User: The target is an archaeal DUF2283 domain-containing protein: MEATVENVDKLDVAYDKQRDVLYISFGEPREADESKLTENDIVVRYRHGKVVGLTIISFSKRLPPEH

The starting binder is an antibody Fv: VH: QVQLVQSGAEVKKPGSSVKVSCKASGGNFNSNTIGWVRQAPGQGLEWVGSVLIGFGLANYARKFQGRVTITADKSSNIAYMELTSLRFEDTAVYYCARKRQEEEETEDGDEYKLTIVWGQGTTVTVSS VL: QSALTQPPSASGSPGQSVTISCTGTYNDVSRYYSFSWYQQHAGKVPKLMIFEADERSSGVPDRFSGSKSGNTASLTVSGLQAEDEADYYCSSSNILDDDQVFGGGTKLTVL

How does it sit on the target?

Reply: Every structure and outcome here is computed, and none is measured. Numbering runs sequentially along each chain. HC and LC mark the binder's heavy and light chains, and unmarked residues are the target's.

HC Asn30 and HC Asn32 hydrogen-bond to Ser35, while hydrophobic side chains of CDR-H2 cover Val21, Val43 and Ile57. HC Lys99 pairs with Glu31. LC Arg31 and LC Tyr32 meet Asp12 and Pro29, LC Glu52 pairs with Arg30 and Arg47, and LC Leu96 rests against Tyr23.

User: Tell me whether HC Leu52 to Thr, LC Leu96 to Trp and LC Asp97 to Ser affect binding.

Reply: They seem to: predicted binding weakens greatly, so the starting design remains the incumbent. The old leucines contact Val43, Ile57 and Tyr23, but this variant cannot be placed reliably, leaving no new contacts to interpret.

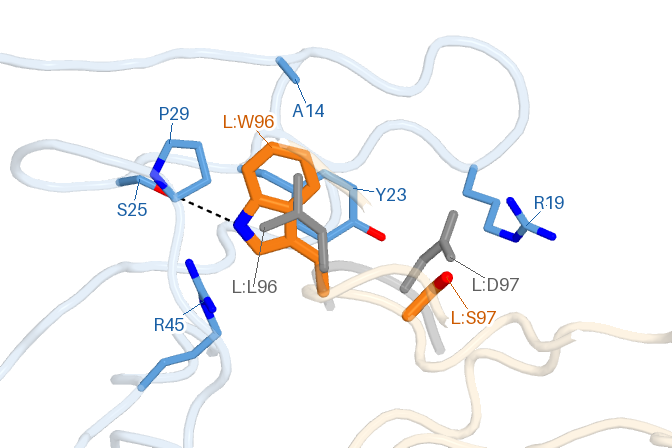
LC Leu96 to Trp and LC Asp97 to Ser near Arg19 and Tyr23, with old side chains gray, new ones orange and target residues blue. Only one of the repeated predictions is pictured each time, with dashes for its possible hydrogen bonds; a bond that most other predictions lack is treated as absent in the text.

User: Which direction does affinity move with HC Phe55 to Leu and LC Phe51 to Leu?

Reply: Predicted affinity stays about level, and neither edit is kept. HC Leu55 retains Asp41 and Ile57 and adds Leu37, suggesting the ring is dispensable. Either side chain at LC 51 only grazes the target.

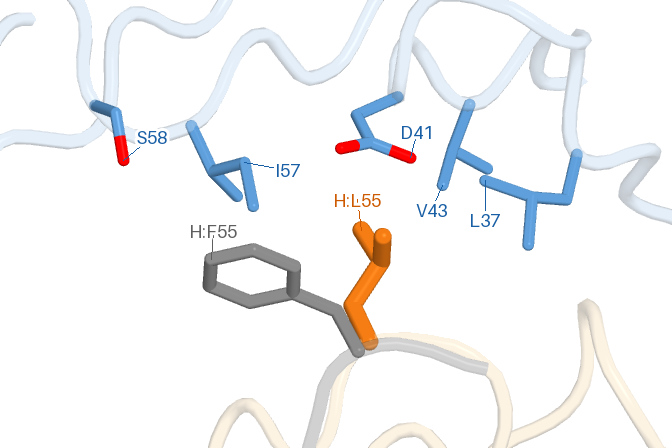
HC Phe55 to Leu near Leu37, Asp41 and Ile57.

User: Would HC Asn30 to Arg, HC Phe55 to Ala and HC Gln101 to Glu compromise the hold?

Reply: Unlikely; the modelled hold tightens, making this the incumbent. HC Glu101 trades a hydrogen bond to Asp33 for one to His48 and a salt bridge with Arg47, perhaps outweighing repulsion from Asp33. HC Arg30 loses the backbone bond to Ser35, and HC Ala55 shifts to Leu37. No edit can be credited alone.

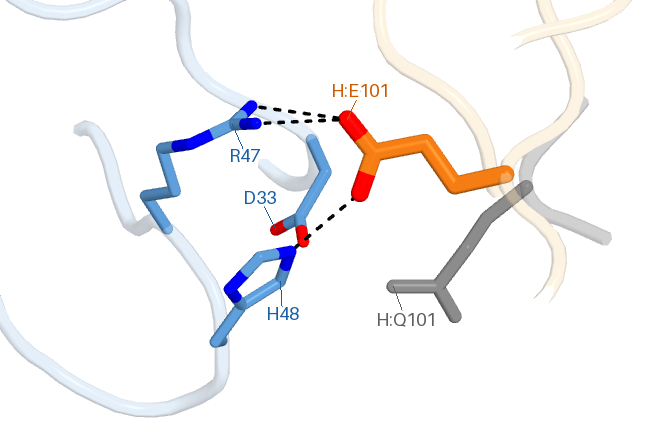
HC Gln101 to Glu near Asp33, Arg47 and His48, with the old binder laid onto the new pose.

User: Does it bind better with HC Asn32 to His, HC Ala58 to Thr and LC Asp97 to Asn?

Reply: Yes, better in the prediction, and all three carry forward. LC Asn97 keeps Tyr23 and removes a negative charge beside Asp16, though a salt bridge to Arg19 goes too. HC His32 bonds to the Asp33 backbone instead of Glu34 and Ser35, which HC Ser31 takes over. HC Thr58 only brushes Arg19. Charge relief and the rearranged bonds may both help.

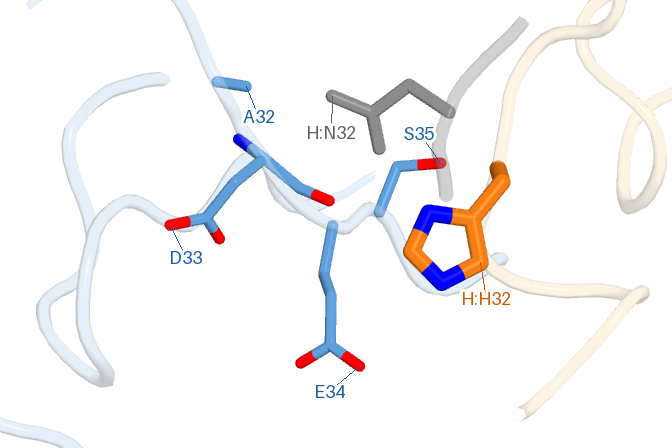
HC Asn32 to His near Asp33, Glu34 and Ser35.

User: Would HC Leu52 to Ile, LC Ile95 to Val and LC Leu96 to Phe disrupt binding?

Reply: Yes, computed binding suffers, and the incumbent stays. LC Val95 keeps its neighbors and LC Phe96 spreads beyond Tyr23, but HC Ile52 leaves Val43, HC Leu57 leaves Val21 and HC Asn59 leaves Arg19. The light-chain gains may come at CDR-H2's expense.

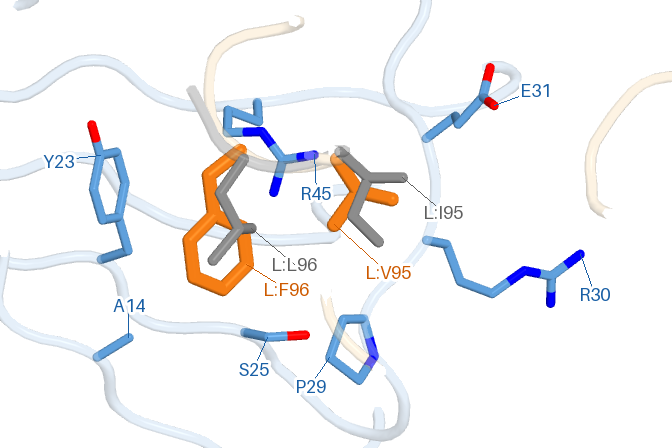
LC Ile95 to Val and LC Leu96 to Phe near Tyr23, Pro29 and Arg45.

User: Tell me whether HC Ile116 to Glu, LC Val29 to Phe and LC Leu96 to Phe affect binding.

Reply: They seem to: predicted binding weakens, so they are dropped. The first two positions have no stable target contact. LC Phe96 adds Ser25 to Tyr23, while CDR-H2 again loses contacts with Val21 and Arg19, hinting that the ring shifts the fit.

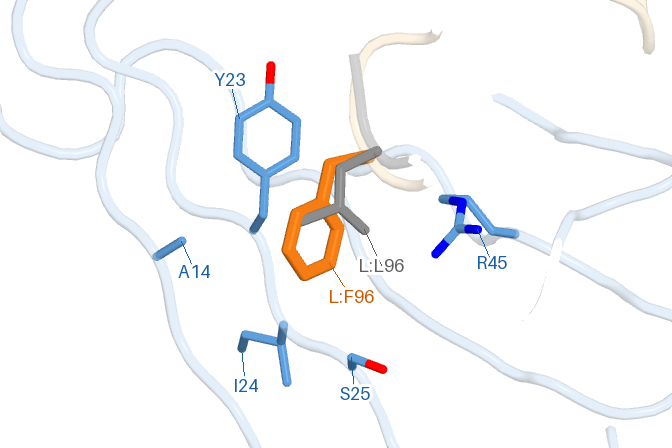
LC Leu96 to Phe near Tyr23 and Ser25.

User: Which direction does affinity move with HC Gly54 to Ile and HC Asp110 to Glu?

Reply: Hardly anywhere in the prediction, so the incumbent stands. HC Ile54 leans on Leu37, which glycine only skims, without evident benefit. HC 110 has no lasting target contact either way.

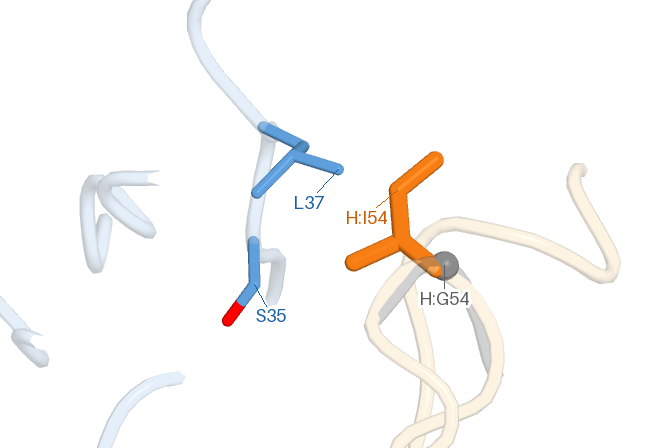
HC Gly54 to Ile near Ser35 and Leu37.

User: Would HC Leu57 to Val and LC Leu96 to Val compromise the hold?

Reply: Yes, the predicted hold is far weaker, and neither is kept. LC Val96 retains Tyr23 and adds Arg45, but HC Val57 loses Val21, possibly because it is too short. HC Asn59 also slips off Arg19.

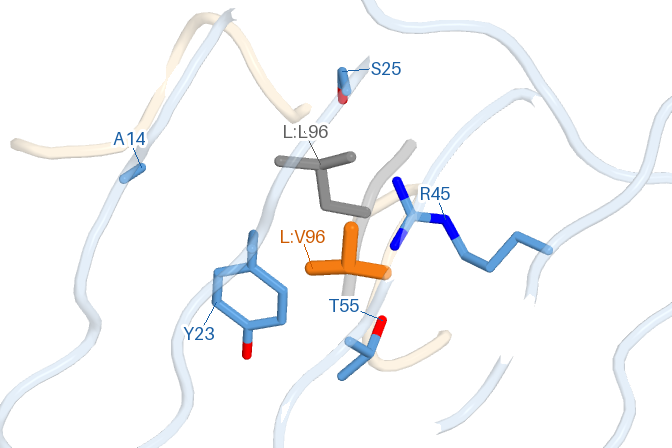
LC Leu96 to Val near Tyr23 and Arg45.

User: Does it bind better with LC Arg31 to Tyr, LC Tyr32 to His and LC Ile95 to His?

Reply: No, modelled binding is much worse, and the incumbent stays. LC Tyr31 cannot form arginine's salt bridges with Asp12 and Glu28. LC His32 still bonds to Asp12 but loses Ala14, and LC His95 loses Pro29. Removing a positive charge from this acidic patch plausibly contributes.

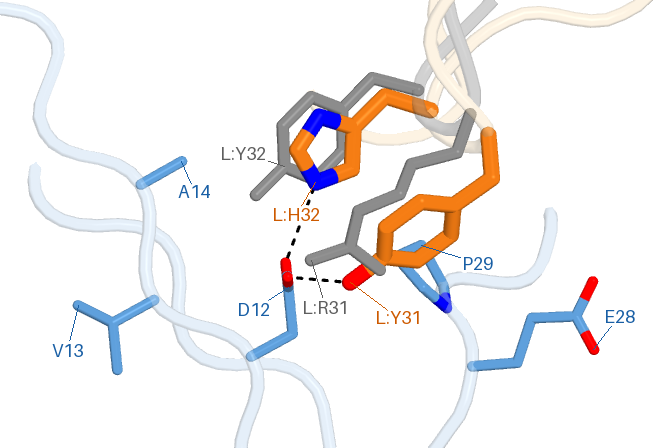
LC Tyr32 to His and LC Arg31 to Tyr near Asp12, Glu28 and Pro29.

User: Would HC Thr58 to Val, LC Glu52 to Asp and LC Ile95 to Pro disrupt binding?

Reply: Yes, binding is predicted to weaken, so they are set aside. The edited positions keep their contacts and offer no direct explanation. Elsewhere, HC Leu57 loses Val21 and LC Tyr32 loses Ala14, suggesting an indirect shift.

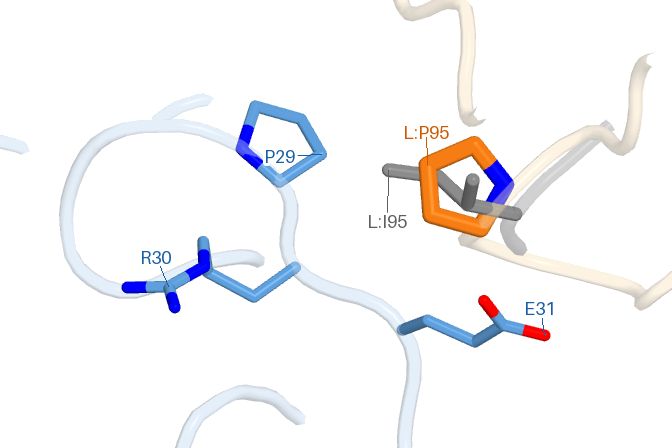
LC Ile95 to Pro near Pro29, Arg30 and Glu31.

User: Tell me whether HC Asn59 to Ser and LC Tyr32 to Trp affect binding.

Reply: They seem to: computed binding weakens, and the incumbent remains. HC Ser59 replaces packing against Arg19 with a hydrogen bond. LC Trp32, lacking tyrosine's hydroxyl, loses the hydrogen bond to Asp12 and also leaves Ala14, which may be the larger cost.

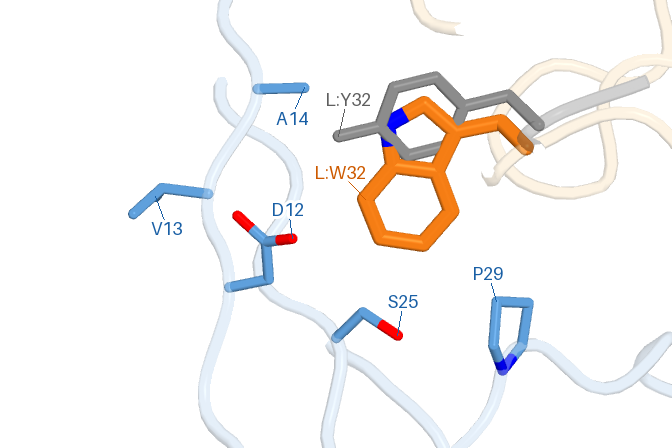
LC Tyr32 to Trp near Asp12, Ala14 and Pro29.

User: Which direction does affinity move with HC His32 to Gln, HC Arg100 to Tyr and LC Tyr33 to Gln?

Reply: Predicted affinity roughly stays put, and none carries forward. HC Gln32 reproduces histidine's bond to the Asp33 backbone, so either polar side chain appears to serve. The other positions make no consistent target contact before or after.

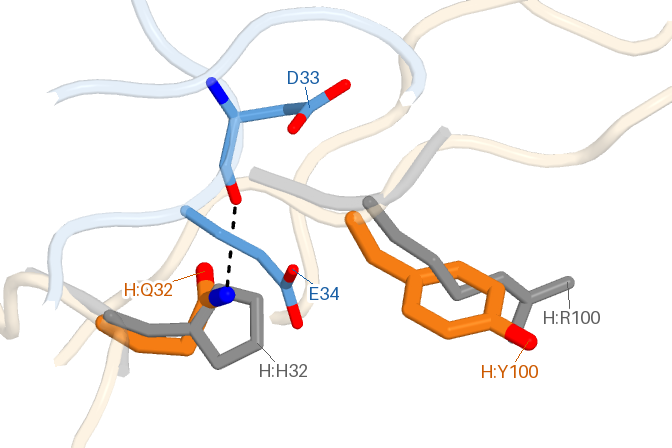
HC His32 to Gln and HC Arg100 to Tyr, shown with Asp33 and Glu34.

User: Would HC Ala55 to Thr, HC Asn59 to Lys and LC Tyr32 to Phe compromise the hold?

Reply: Yes, severely in the prediction, so the incumbent stands. HC Thr55 adds Ile57, but HC Lys59 puts a positive charge beside Arg19, and LC Phe32 loses the bond to Asp12. CDR-H1 contacts also rearrange. Repulsion and the missing hydroxyl are both plausible causes.

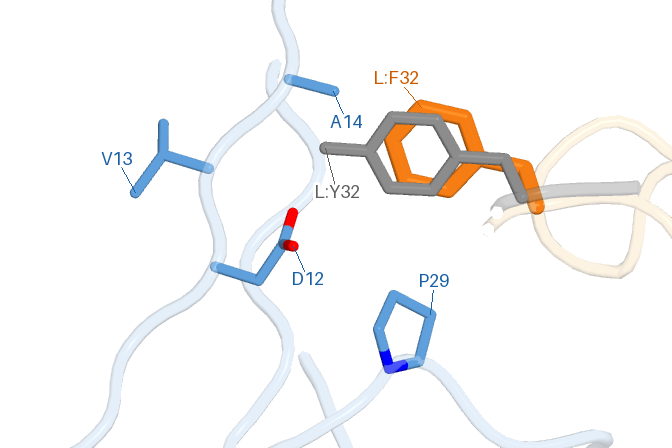
LC Tyr32 to Phe near Asp12, Ala14 and Pro29.

User: Does it bind better with HC Gly54 to Ala and HC Leu114 to Lys?

Reply: Yes, predicted binding is better, and this becomes the incumbent. HC Lys114 forms a salt bridge with Glu31 where leucine has no stable contact, and HC Lys99 gains a bond to the Ala32 backbone. HC Ala54 only grazes Ser35 and Leu37, so the added charge is the likelier contributor, though it is not tested alone.

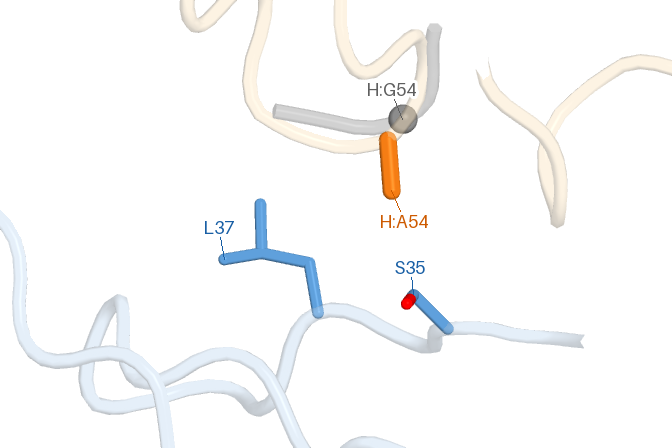
HC Gly54 to Ala near Ser35 and Leu37.

User: Would HC Glu101 to Ile and LC Ile95 to Ser disrupt binding?

Reply: No, modelled binding looks about the same, and the incumbent stays. HC Ile101 loses both the His48 bond and the like charge beside Asp33, effects that may cancel. LC Ser95 keeps only Glu31, and LC Arg31 leaves Glu28 and Pro29. The contacts do not explain why these losses cost so little.

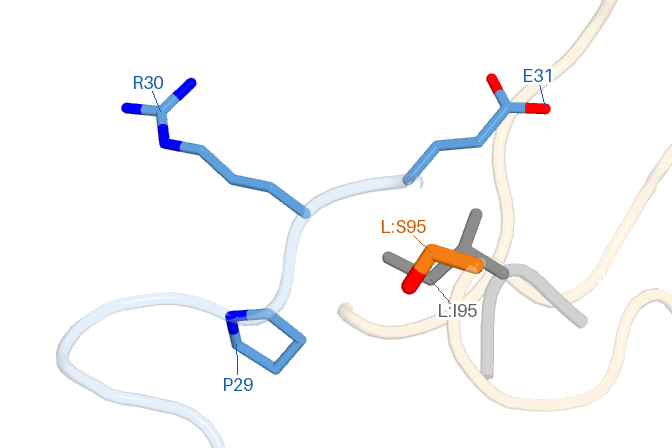
LC Ile95 to Ser near Pro29, Arg30 and Glu31.

User: Tell me whether HC Leu52 to Ile, HC Ala54 to Leu and HC Asn59 to Gln affect binding.

Reply: They seem to: predicted binding weakens, so none is kept. HC Gln59 hydrogen-bonds to Arg19 and HC Leu54 adds no contact, while HC Ile52 loses Val43 and HC Leu57 loses Val21. Isoleucine's branching near the backbone may fit poorly here.

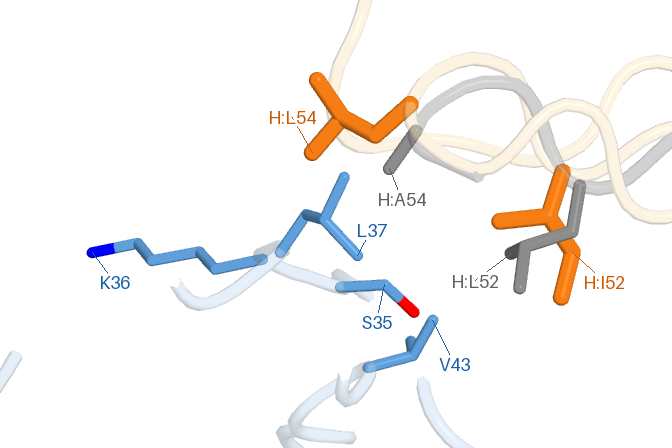
HC Ala54 to Leu and HC Leu52 to Ile near Ser35, Leu37 and Val43.

User: Which direction does affinity move with HC Ala55 to Pro and LC Arg31 to Lys?

Reply: Computed affinity is about unchanged, and the incumbent remains. HC Pro55 sits more firmly against Leu37, Val43 and Ile57. LC Lys31 loses Glu28 but still pairs with Asp12, suggesting one salt bridge may suffice.

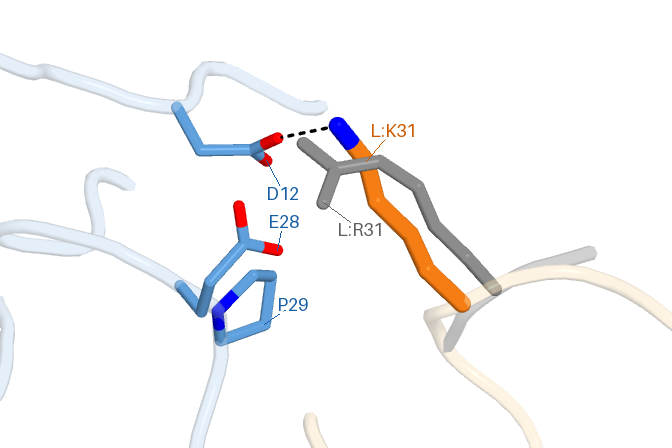
LC Arg31 to Lys near Asp12, Glu28 and Pro29.

User: Which design is best overall?

Reply: The incumbent, predicted to bind far better than the start: VH: QVQLVQSGAEVKKPGSSVKVSCKASGGNFRSHTIGWVRQAPGQGLEWVGSVLIAAGLTNYARKFQGRVTITADKSSNIAYMELTSLRFEDTAVYYCARKREEEEETEDGDEYKKTIVWGQGTTVTVSS VL: QSALTQPPSASGSPGQSVTISCTGTYNDVSRYYSFSWYQQHAGKVPKLMIFEADERSSGVPDRFSGSKSGNTASLTVSGLQAEDEADYYCSSSNILNDDQVFGGGTKLTVL

Its interface is confidently modelled, and its edits give HC Arg30, HC His32, HC Ala54, HC Ala55, HC Thr58, HC Glu101, HC Lys114 and LC Asn97.

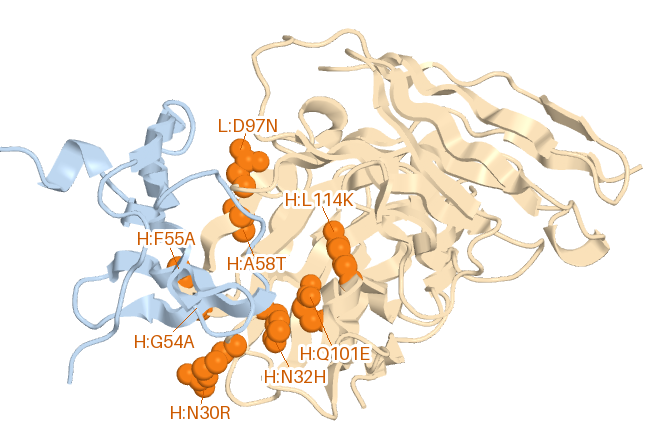
The whole final complex, target pale blue and binder pale orange, with side chains that differ from the start as orange spheres.

User: What does this target want from a binder?

Reply: Since the edits come in groups, the lessons for single positions are inferences. The predictions favor positive side chains facing the target's acids: lysines at HC 99 and HC 114 for Glu31, and arginine or lysine at LC 31 for Asp12. They favor tyrosine at LC 32, the only residue tried there that both bonds to Asp12 and covers Ala14. Neutral asparagine suits LC 97 near Asp16 and HC 59 beside Arg19, while HC Ser31 and a polar side chain at HC 32 engage the backbone from Asp33 to Ser35.

For packing, they favor leucines at HC 52, HC 57 and LC 96, against Val43, Val21 and Tyr23 respectively. HC 55 appears more tolerant, and extra bulk near Leu37 brings no clear gain. The predictions argue against replacing those leucines or LC Tyr32, removing the charge at LC 31, placing lysine beside Arg19, or gaining contacts elsewhere while CDR-H2 loses its hold on Val21.